# Side-chain choices in a minibinder against a Flavobacteriaceae protein

The target was an adhesin domain-containing protein from Flavobacteriaceae.

Target sequence: MLILFTSVTQGQRQVEEQFKIAKIEQINLNFKFASEIKVVQWDQKNINVKANVLIENGEGNDAYSLKSETSSKDITIYSDFGDYFKQKNNIVLNNCDHKTEINYVVYVPKNCRLKIKSITGNVISENFSGKLETDLISGNVELKKYDGELALKTISGNLDITMKKAEIDAKTLTGTIYSDLDINVIKTHKNSSISSRIQGIVSNGSERAKLETISGNIYMRKE

Starting binder: DDDDEEELEKYADKVLEEIEYWSPVSKKLIKTLKKLIEALKKVNPKASKVLKKVEKAYKKLAKQ

Binding was never measured; every structure and outcome here is a computed prediction.

## The two contact helices and the turn between them

In round 1, E7M+E18F was predicted to leave binding about the same, so the starting design remained the baseline. Both helix 1 glutamates gave up salt bridges, Glu7 with target Lys171 and Glu18 with target Lys32. Met7 instead lay against target Lys171, Glu212 and Ile214, while Phe18 kept target Ile119 but lost Ile137. New nonpolar contact may have offset the lost charge pairs.

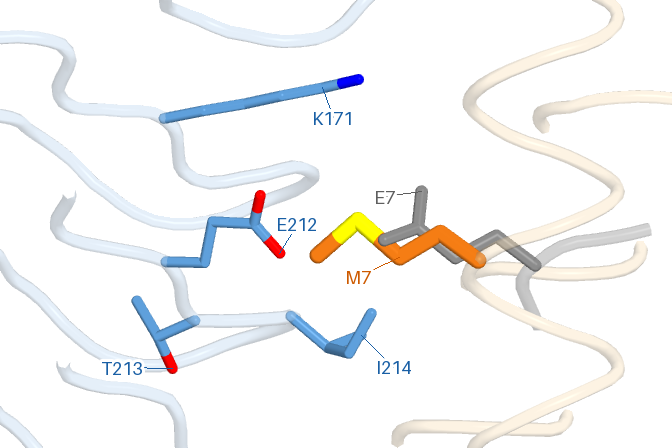
E7M near target Lys171, Glu212 and Ile214, with the old side chain gray, the new one orange and target residues blue. The close-ups each come from a single predicted structure, whose polar contacts are dashed; the text counts only contacts that most of the models share.

Round 2, K35D, was predicted to boost binding and became the baseline. In helix 2, Lys35 had simply rested against target Ser215; Asp35 hydrogen-bonded to it and also touched target Ser156. A short hydrogen-bond acceptor apparently suited these loop serines better than a long, flexible cation. Binder Lys28 also gained hydrogen bonds to target Thr120 and Ser138, although binder Glu18 lost its salt bridge.

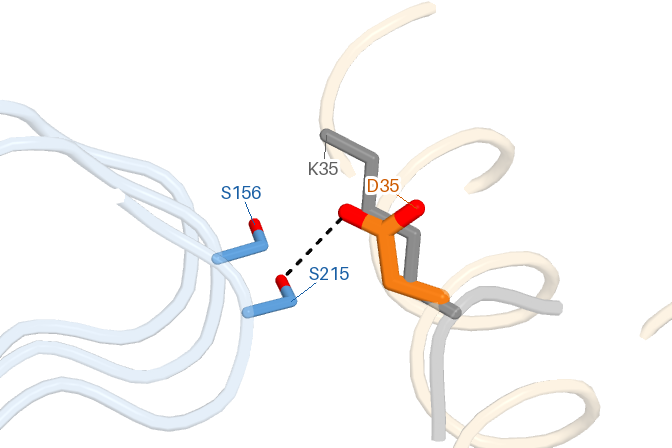
K35D beside target Ser156 and Ser215.

In round 3, W22Y+Q64R made little difference to predicted binding and was dropped. In the binder's turn, Trp22 had only grazed target Asn90, whereas Tyr22 met target Phe85 and Asn89. At the C-terminus, Arg64 lost the contacts Gln64 had made with target Ile91 and Leu93. Gain and loss may have cancelled.

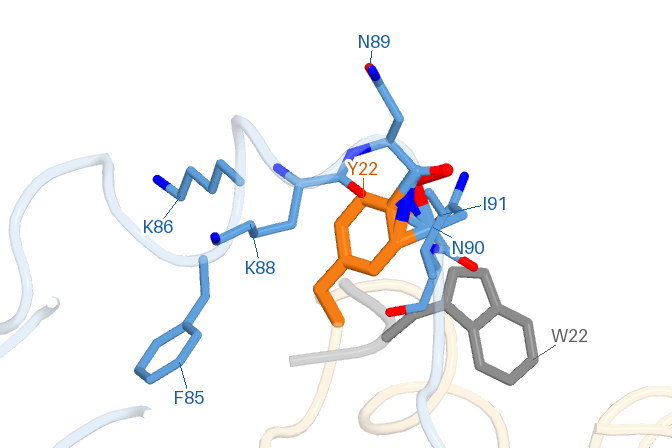
W22Y with target Phe85, Asn89 and Asn90.

Round 4, K28E+L29T, also left predicted binding essentially unchanged and was not kept. In helix 2, Glu28 stayed against target Thr120 but lacked the lysine's hydrogen bonds to that residue's backbone and to target Asn122. Thr29, like Leu29, only brushed the target near Ile119. New contacts from binder Pro24 and Val25 to the target around Ile91 may have compensated.

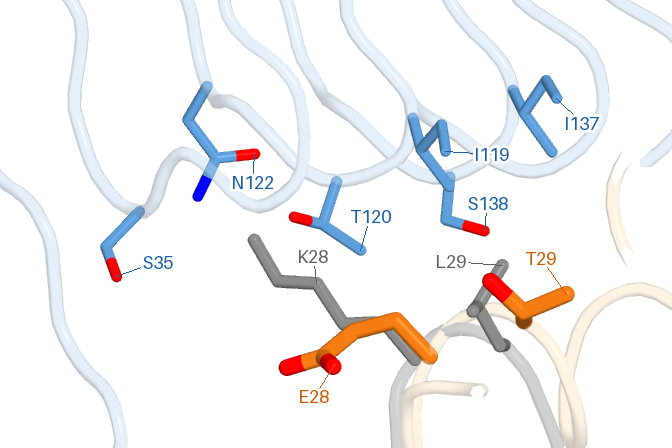
K28E+L29T near target Ile119, Thr120, Asn122 and Ser138.

In round 5, E7L+V25A was predicted to boost binding greatly, and both mutations joined the baseline. Binder Glu7 had paired with target Lys171 but also sat near the like charge of target Glu212. Leu7 lay against Glu212 and Ile214, plausibly replacing repulsion with nonpolar contact, and binder Leu8 now reached Ile214 too. In helix 2, Ala25 met target Phe33, where Val25 had made no steady contact, perhaps because a smaller side chain allowed a closer approach. Neither mutation was tested alone.

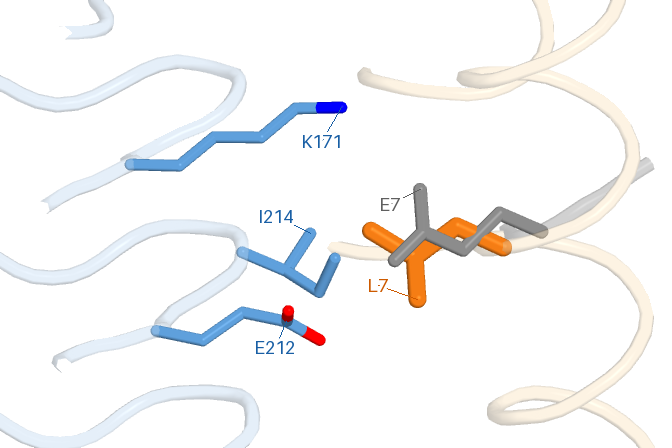
E7L beside target Lys171, Glu212 and Ile214.

## The N-terminus and the target's isoleucine patch

Round 6, D1E+D4E, was predicted to diminish binding and was discarded. Both binder aspartates had touched target Ser192, and Asp4 had also formed a hydrogen bond with it and a salt bridge with target Lys171. Glu1 found no steady partner. Glu4 kept target Leu173 and hydrogen-bonded to Ser195, but lost the salt bridge. With charge unchanged, the extra length probably misplaced the carboxylates.

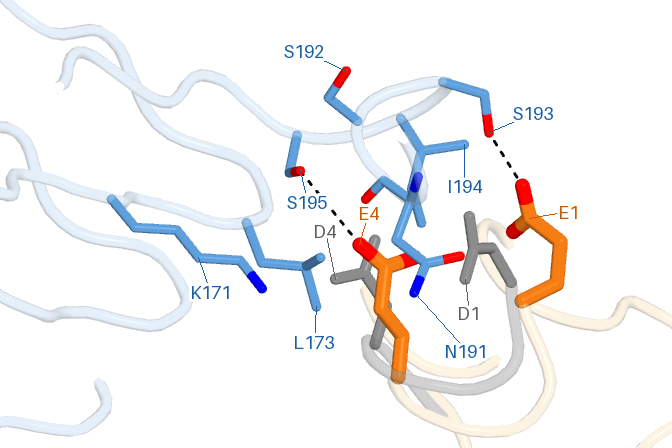
D1E+D4E near target Lys171, Leu173, Ser192 and Ser195.

In round 7, Y11A+V15Y sharply diminished predicted binding, and the baseline stood. Midway along helix 1, Tyr11 had covered target Ile155 and Ile214 and hydrogen-bonded to Glu212; Ala11 reached only Ile155. Binder Tyr15 kept the valine's contact with target Ile137, adding Ile155 and a hydrogen bond to Ser156. Those additions apparently could not replace the ring at position 11, though the new bulk may itself have been costly.

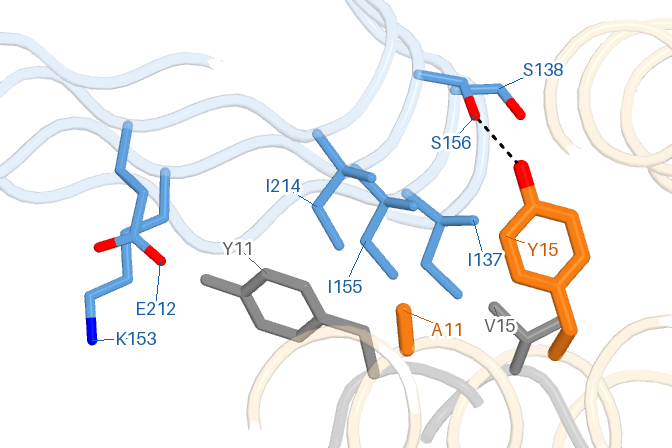
Y11A+V15Y with target Ile137, Ile155, Ser156, Glu212 and Ile214.

Round 8, D1W+A25V, was predicted to diminish binding greatly and was rejected. Binder Trp1 exchanged the aspartate's contact with target Ser192 for Lys171 and Glu212. Binder Val25 touched target Phe85 as well as Phe33, while binder Thr32 lost target Ile155. Together with round 5, this suggested a preference for alanine over valine at position 25, but the tryptophan could also have been responsible.

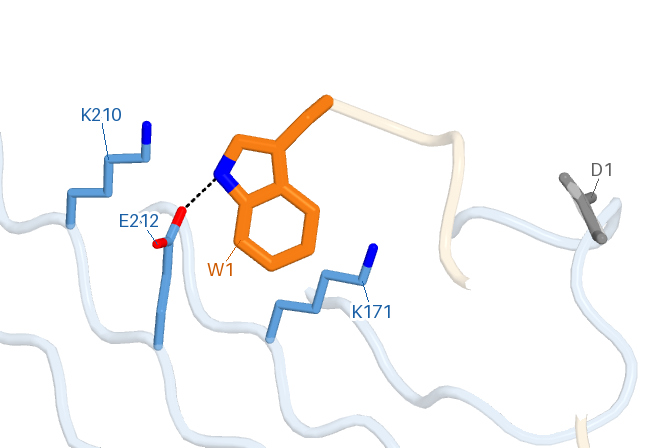
D1W near target Lys171, Lys210 and Glu212, with the old binder laid onto the new pose.

## Helix 2 and the middle of helix 1

In round 9, L7M+P24Y left predicted binding about level and was not adopted. Binder Met7 only skimmed target Glu212 and Ile214, where Leu7 had sat closely. Near the start of helix 2, Tyr24 retained the proline's contacts with target Phe33, Phe85 and Thr100, adding Val92 and a hydrogen bond to Asn94. A looser fit at one site may have balanced the additions at the other.

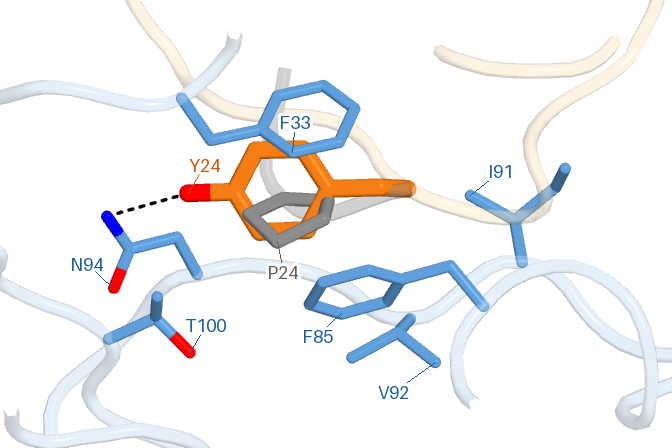
P24Y among target Phe33, Phe85, Val92, Asn94 and Thr100.

Round 10, E18F+L36W, was predicted to diminish binding severely and was discarded. Binder Glu18 had paired with target Lys32 and touched Ile119, while Leu36 in helix 2 had rested on target Ile155. The mutant could not be placed reliably on the target, so no new contacts could explain the result. Since E18F had been tolerated in round 1, on a different baseline, suspicion fell on the bulky Trp36.

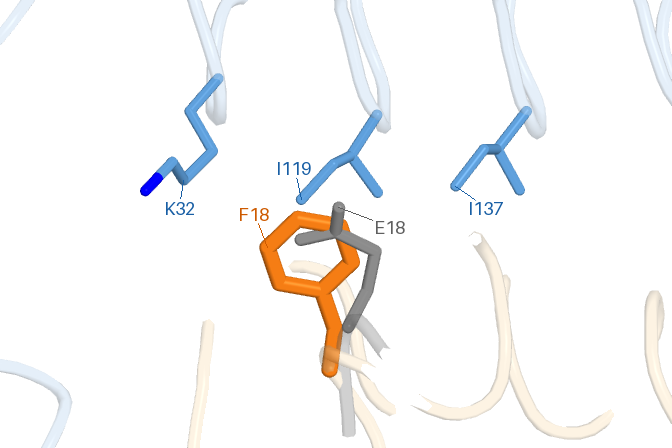
E18F with target Lys32, Ile119 and Ile137.

In round 11, K14H+S23A diminished predicted binding and was dropped. In helix 1, His14 stayed against target Ile137 but lost the lysine's salt bridge to Asp135. Binder position 23 switched from target Phe33 to Val92. Histidine is shorter than lysine and mostly neutral, making the lost charge pair a plausible cause, though it was not isolated.

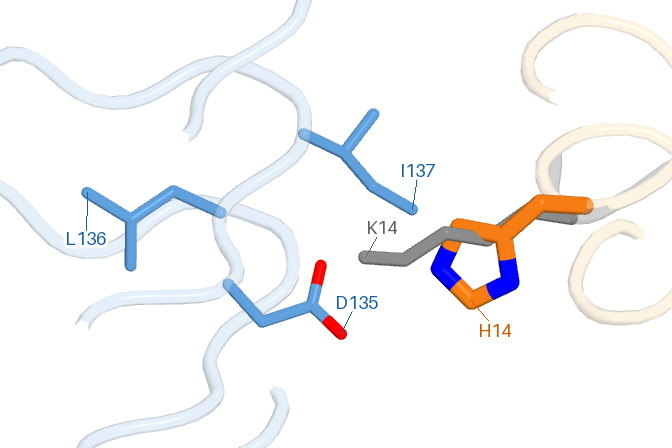
K14H beside target Asp135 and Ile137.

Round 12, the single mutation L36F, was predicted to diminish binding greatly and was rejected. Binder Phe36 kept the leucine's contact with target Ile155 and added Ile214, so contacts alone did not explain the loss. As round 10 had suggested, a rigid aromatic ring may fit this site poorly even when it touches more of the target.

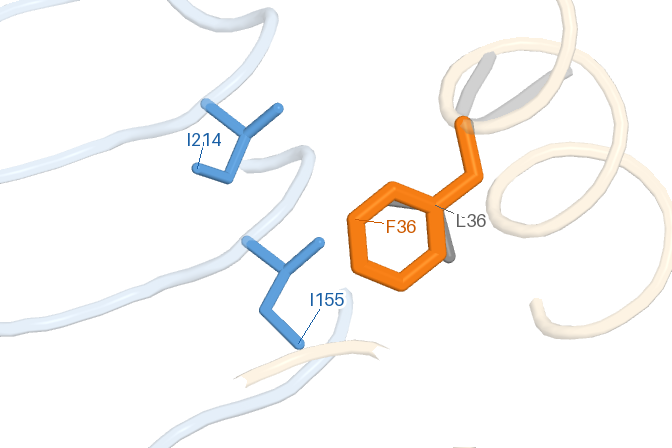
L36F against target Ile155 and Ile214.

## The interface rim and the face of helix 1

In round 13, E20D+S48T was predicted to boost binding and became the baseline. Neither binder Glu20, late in helix 1, nor Ser48, in a loop, had made steady target contact. Asp20 only grazed target Gln87, and Thr48 still had no partner. Elsewhere, binder Val43 gained target Leu173, while binder Thr32 lost target Ile155 and a hydrogen bond to Ser156. These contacts offered no clear reason for the gain.

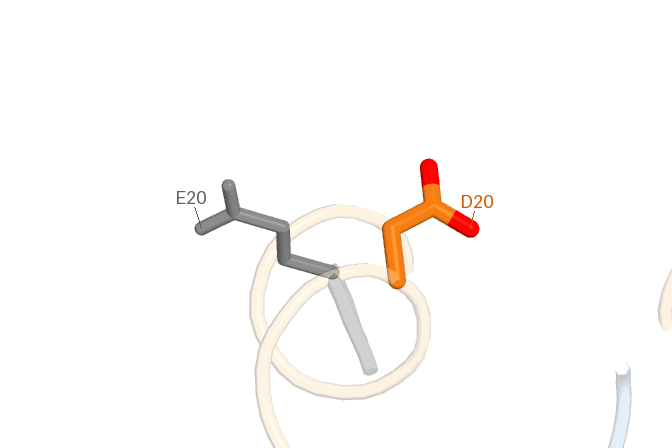
E20D, with no target residue close enough to be drawn.

Round 14, Y11Q, diminished predicted binding and was not kept. Binder Gln11 retained target Ile155 but lost Ile214, and the pose shifted, separating binder Leu8, Lys14 and Tyr21 from target Ile214, Ile137 and Lys86, respectively. This single mutation supported the reading of round 7: a broad ring seemed to cover the two isoleucines better than a small or flexible polar side chain.

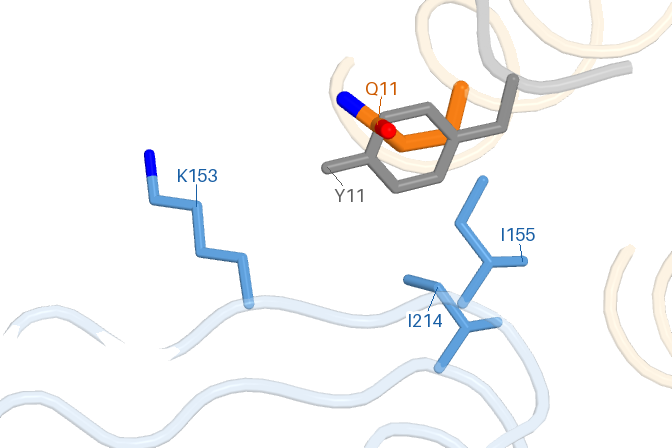
Y11Q near target Lys153, Ile155 and Ile214.

In round 15, E18W+K60L was predicted to diminish binding greatly, and the baseline was retained. Binder Trp18 added target Lys32 to the glutamate's contact with Ile119. However, binder Trp22 lost target Lys32 and Phe33, and binder Tyr21 lost its backbone hydrogen bond with target Gln87. The new indole may have displaced its neighbors. Position 60, in helix 3, had no steady target contact before or after, though an effect on the fold remained possible.

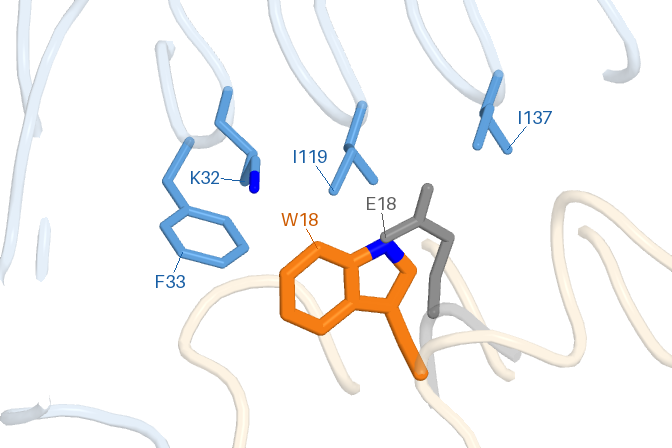
E18W with target Lys32, Phe33, Ile119 and Ile137.

Round 16, D3E+S23G, had little effect on predicted binding and was not carried forward. Binder position 3 made no steady target contact with either side chain. Binder Gly23 lost the serine's hydrogen bonds to the backbone of target Phe85 and merely brushed Asn89. A restored salt bridge between binder Glu18 and target Lys32 may have helped make up the difference.

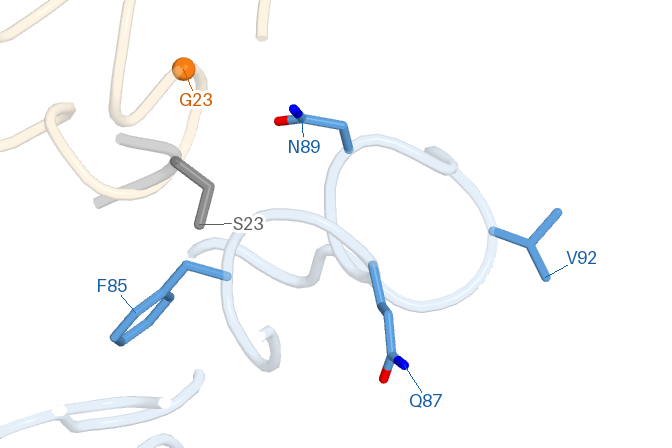
S23G near target Phe85, Gln87 and Asn89.

## The whole interface

The best design came from round 13. It carried E7L+E20D+V25A+K35D+S48T and was predicted to bind far better than the start.

Final binder: DDDDEELLEKYADKVLEEIDYWSPASKKLIKTLKDLIEALKKVNPKATKVLKKVEKAYKKLAKQ

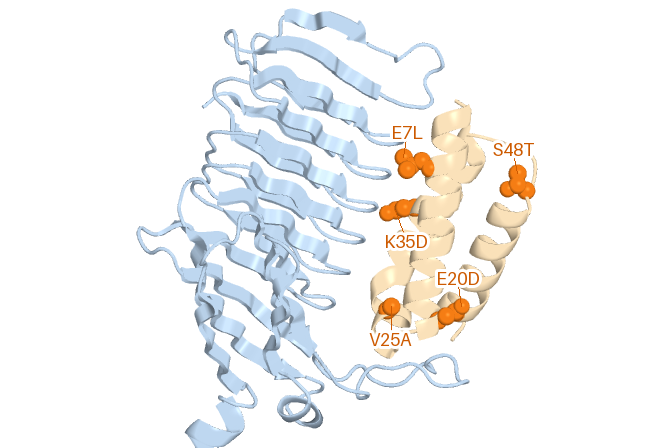
The final complex, with the target pale blue, the binder pale orange and side chains that differ from the start as orange spheres.

The predictions favored well-fitted nonpolar cover for target Ile155, Leu173 and Ile214, supplied by binder Leu8, Tyr11, Leu36 and Val43. Single mutations gave the firmest lessons: tyrosine over glutamine at binder position 11, leucine over phenylalanine at 36, and aspartate over lysine at 35, facing target Ser156 and Ser215.

Paired mutations pointed less directly to leucine at binder position 7, near target Glu212, and alanine at 25, against target Phe33. They also supported keeping the salt bridges from binder Asp4 and Lys14 to target Lys171 and Asp135. Binder Asp20 and Thr48 were favored together, for unclear reasons.

The predictions argued against aromatic bulk at binder position 36 and removing the ring at 11, and more tentatively against tryptophan at 1 or 18 and longer acids at 1 and 4. On this target, a side chain's fit appeared to matter more than how many residues it touched.